Side-chain changes in a minibinder against CbiX

The target was CbiX, a cobalamin (vitamin B12) biosynthesis protein from Pseudomonadota. Its site combined helices bearing aromatic, aliphatic and a few charged side chains with loops rich in glycine, histidine and phenylalanine.

Target sequence: MSSTQKKAVVLFGHGARDPQWAEPMKRLQSILIGQLPNVQVELAFLELMAPSLPDTVDCMAQGGVTHIQVVPIFFGRGGHLKNDFPVIMAELKARHPGLNIEATSAVGQWDAVWQAIANEIVQQV

Starting binder sequence: SEPDRIRESILELYLRVQAKDKRPIYFIVFLLARSAVNEFADAEEEDERAEQRANLELMLGIFNAVFRDALAQ

Predicted starting complex, target first:
């Protein structure tokens, strides 16, 4: 039996009316695609921009993805991440029972991110 | 609005730095700053708004330290 797992990462952002605001997310996507050659890397947005997180997950599942890691590109835990995101995740898990869907904490909560910021500040002193 | 003005200001600085320096740290800090603005703009209750303003002010301080120093180089 082949142990074929098809993995994806979804970079999940708030969205904005002006599509120019997606450019930093696209740059991060490009970097990850280069570093993770066997992992599908997609963008998804909470509102105002396509695709939505549910649409992205539905499409990837239809394409045979079996494991999805959602990475919320958010500073903190307030607002939409606190109230809307858990509901969305629960609905997606119910809709796709054979799919492994997990989420990291928000990127702004990662020690490694804060260390990278600190390193940059040190270099400019 | 205040969130709109802040979003415009941080985008302007981000684009000026990107014209000179494309290291990934700048877009990560920009993404976090924008998220902090959005989280502040979305806060409805007074206690949540005060907390989100403190987060926003912290993140804007970091953003300014990183981006204004980069432009001064």

The binder had 73 residues in three helices. Helix 1 lay against the target's W21 and P24, helix 2 ran across the site to the loops holding H14 and F75, and helix 3 met F75 and W114. All structures and outcomes here were predicted by a model, not measured, and real binding may differ.

The first design made the change F27T, early in helix 2, and ranked far better than the start. The phenylalanine had leaned on the target's R27 and I31, whereas threonine touched P24. Binder I28 also reached target L28, and binder I62 reached target I117, although a hydrogen bond to target E120 and a contact with target F75 were lost. The smaller side chain probably let the helix settle more comfortably. This design became the running best.

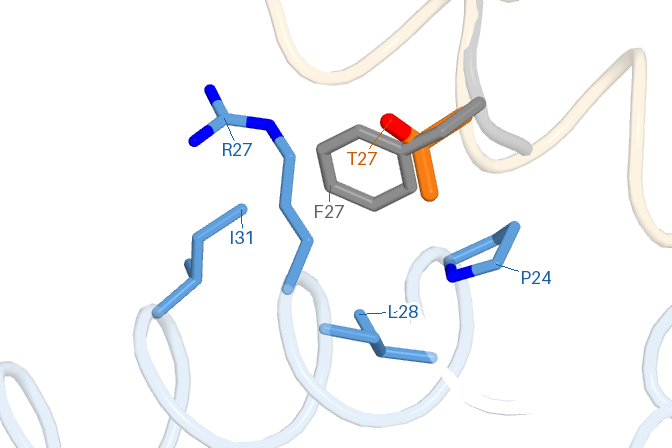
F27T near target P24, R27, L28 and I31, with the old side chain in gray, the new one in orange and the target's residues in blue. Only one of the repeated predictions is pictured each time, with dashes for its possible hydrogen bonds; some don't hold up in repeat predictions, and the text doesn't count them.

With Y14L, in helix 1, predicted affinity decreased sharply. Tyrosine had rested on the target's P24, while leucine met W21 instead, and binder R7 lost its own contact with that tryptophan. Aromatic rings often fit well against proline, and leucine may have been a poor substitute in that pairing. Y14 stayed.

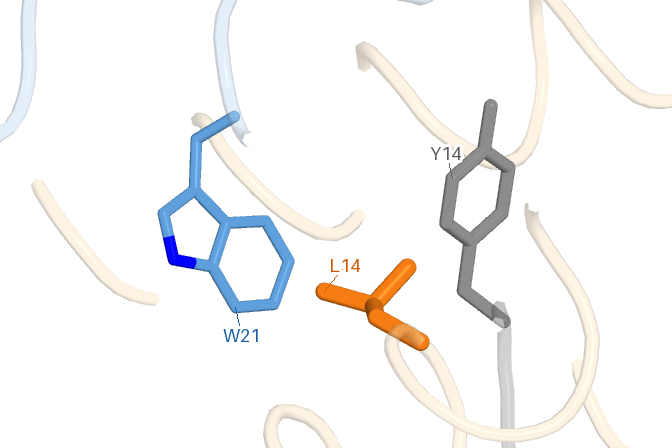
Y14L beside target W21, with the old binder overlaid on the new pose.

A design combining F30P and S35N in helix 2 with R68K in helix 3 ranked far worse and was dropped. It could not be placed reliably on the target, so its contacts were unknown. Previously, binder F30 had covered target W21 and P24, S35 had hydrogen-bonded to the backbone of target F75, and R68 had only grazed target Q124. Proline within a helix was a plausible culprit, but its effect could not be separated from the others.

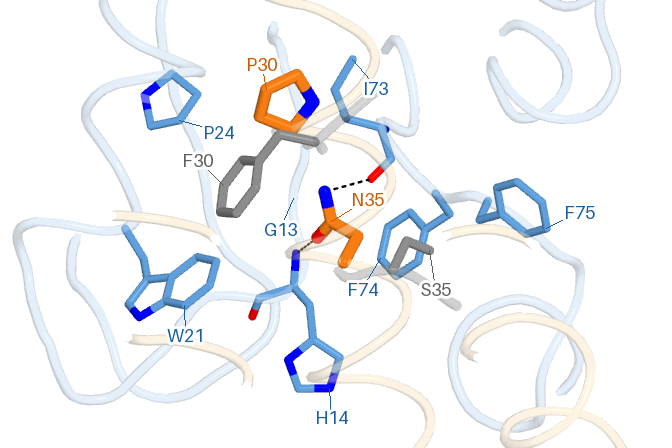
S35N and F30P among target H14, W21, P24, F74 and F75.

L11K, in helix 1, left predicted affinity about the same. Lysine preserved leucine's contact with the target's W21, presumably through its long hydrocarbon stem, and added a hydrogen bond to Q20. Meanwhile binder R34 lost its bond to the backbone of target W21. The change was not kept.

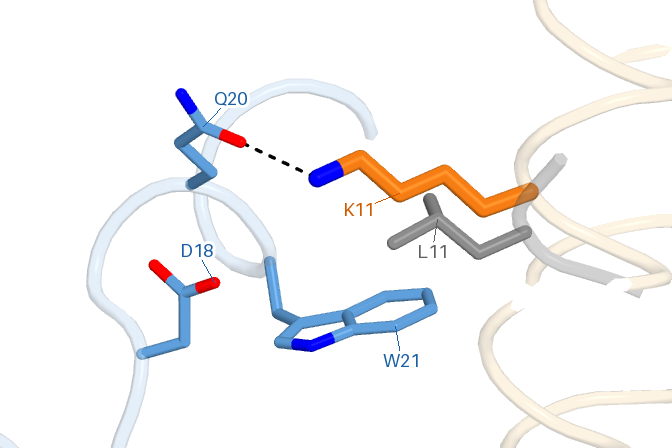
L11K with target D18, Q20 and W21.

The design carrying F30M, in helix 2, ranked level with the running best and did not replace it. Methionine touched the target's W21 and P24 just as phenylalanine had, suggesting that a flexible nonpolar chain could stand in for the ring here.

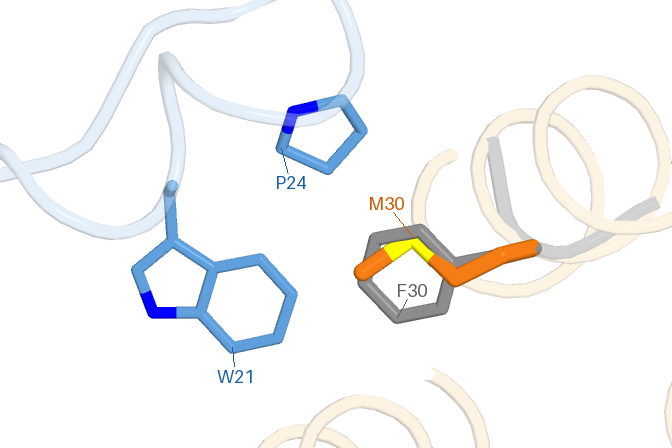
F30M next to target W21 and P24.

Q52T, in helix 3, made no appreciable difference to the ranking and was set aside. Glutamine had only brushed the target's G78, and threonine made no consistent contact, so there was probably little to lose.

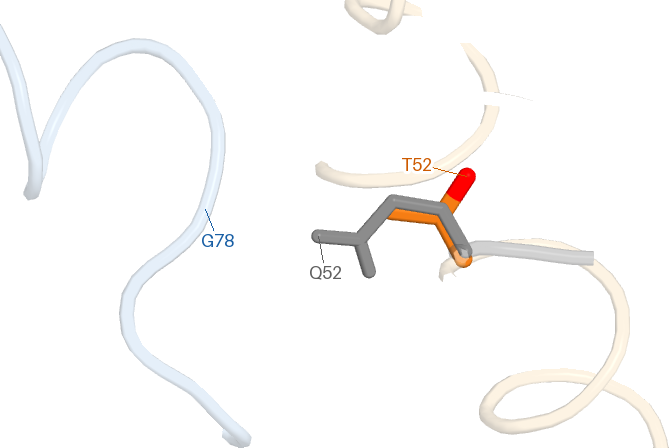
Q52T and target G78.

S35T, in the middle of helix 2, was predicted to destabilize the complex greatly. Threonine kept serine's contacts with the target's F74 and F75, including the backbone hydrogen bond, and added I73. Elsewhere the binder gained contacts with target F75 but lost ones with G108 and I117. These exchanges did not readily explain so large a drop, though the extra methyl group may have crowded the loop. Serine was retained.

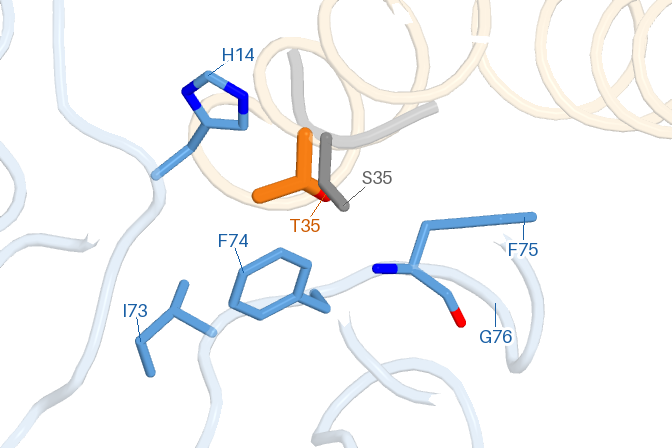
S35T beside target H14 and the loop from I73 to G76.

The design with L32A, also in helix 2, ranked far worse. Leucine had lain against the target's V107 and G108, and with alanine the model found no dependable arrangement of the complex. The larger nonpolar side chain seemed to anchor the helix, and it remained in the running best.

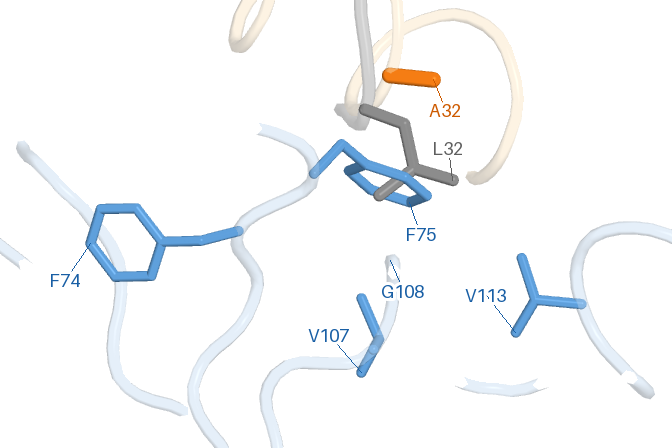
L32A among target F74, F75, V107, G108 and V113.

Predicted affinity decreased with T27Y, in helix 2. Tyrosine gave up threonine's contact with the target's P24 and lay on R27 and I31, as the original phenylalanine had, while adding a hydrogen bond to R27. Both aromatic residues thus ranked below threonine, which pointed to a preference for a small side chain. T27 was kept.

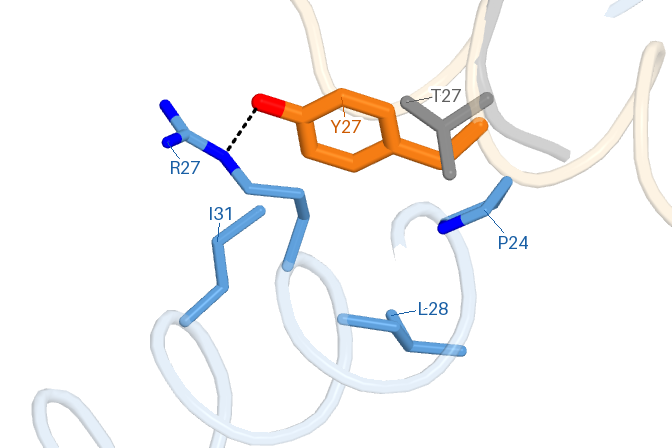
T27Y with target P24, R27, L28 and I31.

Together, Y26K, V29F and F30M in helix 2 were predicted to destabilize the complex severely, and none was adopted. Binder Y26 had skimmed target E120 and Q124, V29 had touched target I117, and F30 had met target W21 and P24. The new placement was too uncertain to read. Since F30M alone had been tolerated, suspicion fell on the other changes or the combination, perhaps on a ring too bulky for valine's space.

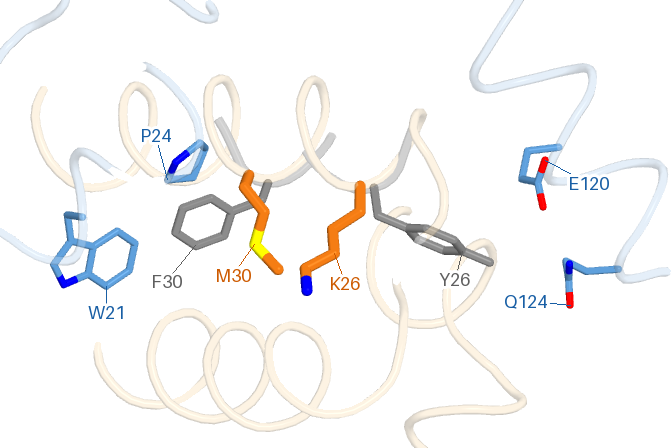
F30M and Y26K with target W21, P24, E120 and Q124.

The next design joined R7F in helix 1 to N55V and R68Y in helix 3, and it ranked worse. Binder positions 7 and 55 still touched the target's W21 and F75, respectively. Position 68 lost its faint contact with target Q124, and binder A36 parted from target F75. These small differences identified no single cause, and the running best stood.

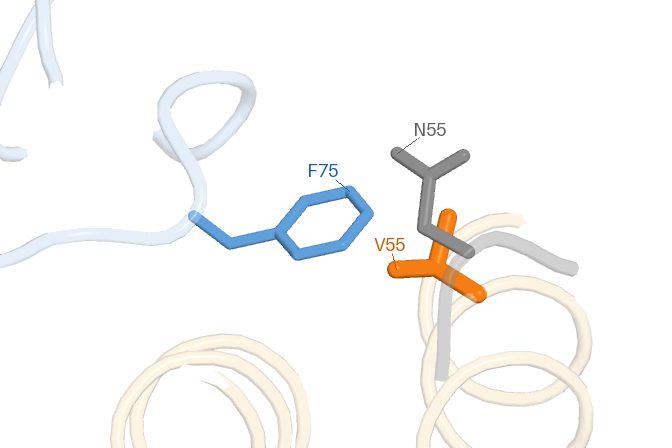
N55V beside target F75.

With L11F, in helix 1, predicted affinity increased. Leucine had contacted only the target's W21, but phenylalanine spanned Q20, W21 and P24. A broad ring probably covered this patch more fully than either leucine or lysine had. The change joined F27T in the running best.

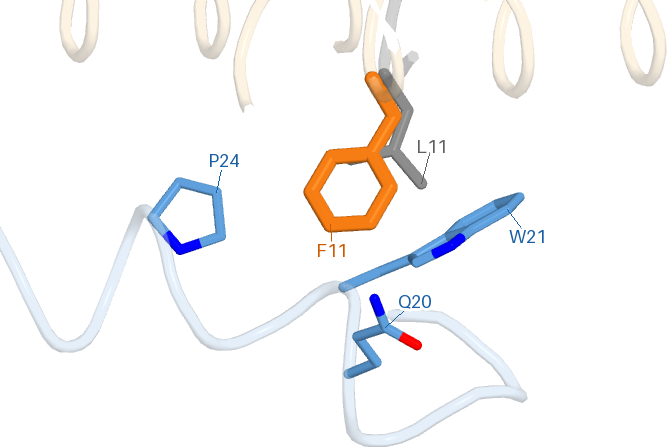
L11F with target Q20, W21 and P24.

L58F, in helix 3, ranked about the same as this updated running best. Leucine had scarcely reached the target's F75, whereas phenylalanine lay against both F75 and W114, and binder M59 also gained contact with that tryptophan. The added contact brought no clear benefit, so the design was not carried forward.

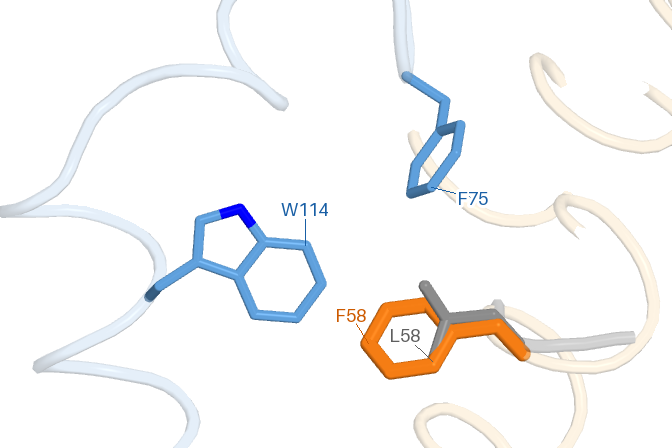
L58F near target F75 and W114.

Combining R34F in helix 2 with L58F and D69N in helix 3 was predicted to stabilize the complex. Binder F34 lost arginine's hydrogen bond to the backbone of target W21, but stayed against that residue and reached A16. Binder F58 again met target F75 and W114, and N69 touched target Q124, where aspartate had made no lasting contact. Other helix 3 contacts with target I117, I121 and Q124 disappeared. Because L58F alone had been neutral, the gain probably involved R34F, D69N or their interplay with it. All three entered the running best.

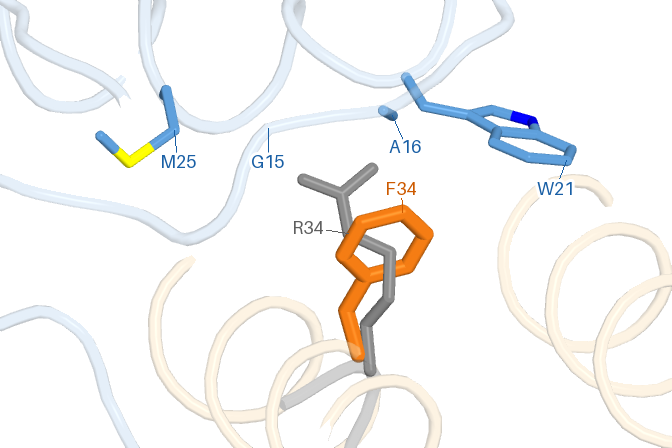
R34F among target G15, A16, W21 and M25.

I62A, in helix 3, left the ranking essentially unchanged. Alanine still touched the target's W114, while binder A65 gained contact with target I121 and binder I28 lost target L28. Bulk seemed much less important here than at binder position 32, but without a gain, I62 stayed.

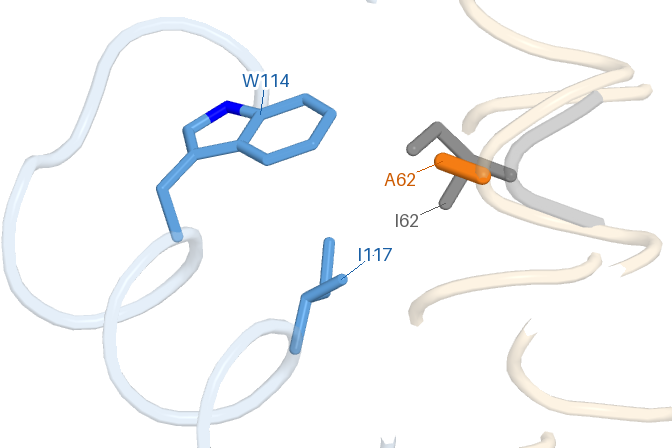
I62A next to target W114 and I117.

A design with E8R, F34H and Q52L, one change in each helix, ranked worse and was not kept. Binder R8 only grazed the target's W21, which glutamate had rested against. Binder H34 kept target W21 but lost A16, position 52 remained marginal, and binder E39 traded its hydrogen bond to the backbone of target H80 for one to G76. The smaller, more polar histidine may have suited its patch less well, although no design isolated that change.

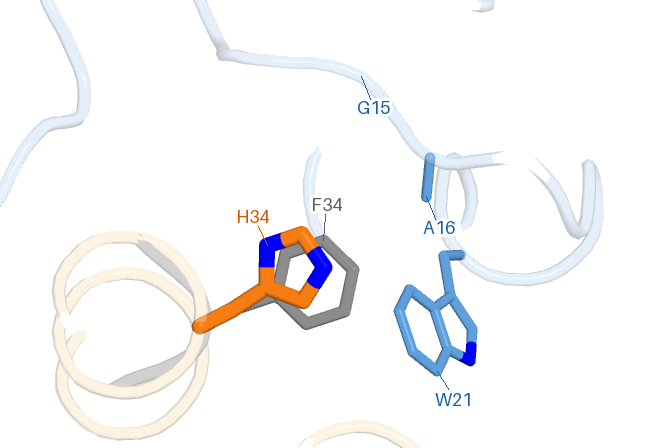
F34H with target G15, A16 and W21.

The best design overall carried L11F, F27T, R34F, L58F and D69N. It ranked far better than the start, and its interface was predicted with confidence.

Final binder sequence: SEPDRIRESIFELYLRVQAKDKRPIYTIVFLLAFSAVNEFADAEEEDERAEQRANLEFMLGIFNAVFRNALAQ

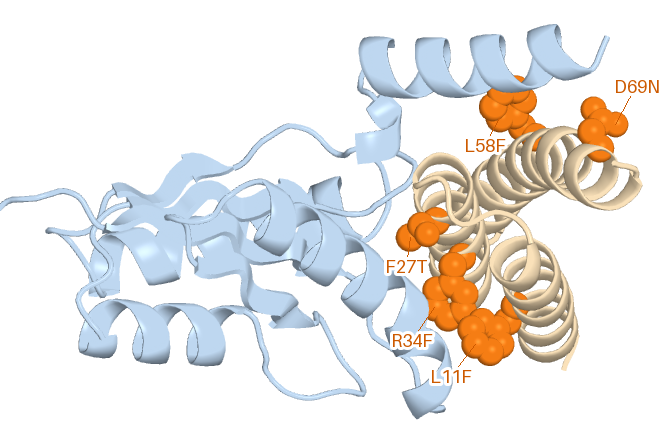
The whole final complex, with the target in pale blue, the binder in pale orange and the side chains that differ from the start as orange spheres.

Against this target, the predictions favored a central helix with closely fitted side chains. On the binder, that meant a small threonine at 27 beside target P24, leucine at 32 against target V107 and G108, and serine at 35 bonding to the backbone of target F75. They also favored aromatic rings at binder positions 11 and 14, over the target's W21 and P24 patch. Phenylalanine at 34 belonged to the best design, though its support came only from combined changes. Position 30 accepted phenylalanine or methionine, and positions 52, 58 and 62 tolerated the single changes tried.

The predictions disfavored aromatic bulk at binder position 27, leucine at 14, alanine at 32 and even one extra methyl group at 35, along with the combinations that put proline at 30 or phenylalanine at 29. An added hydrogen bond or contact did not reliably increase predicted affinity, and matching each side chain's size and shape to its place appeared to matter more.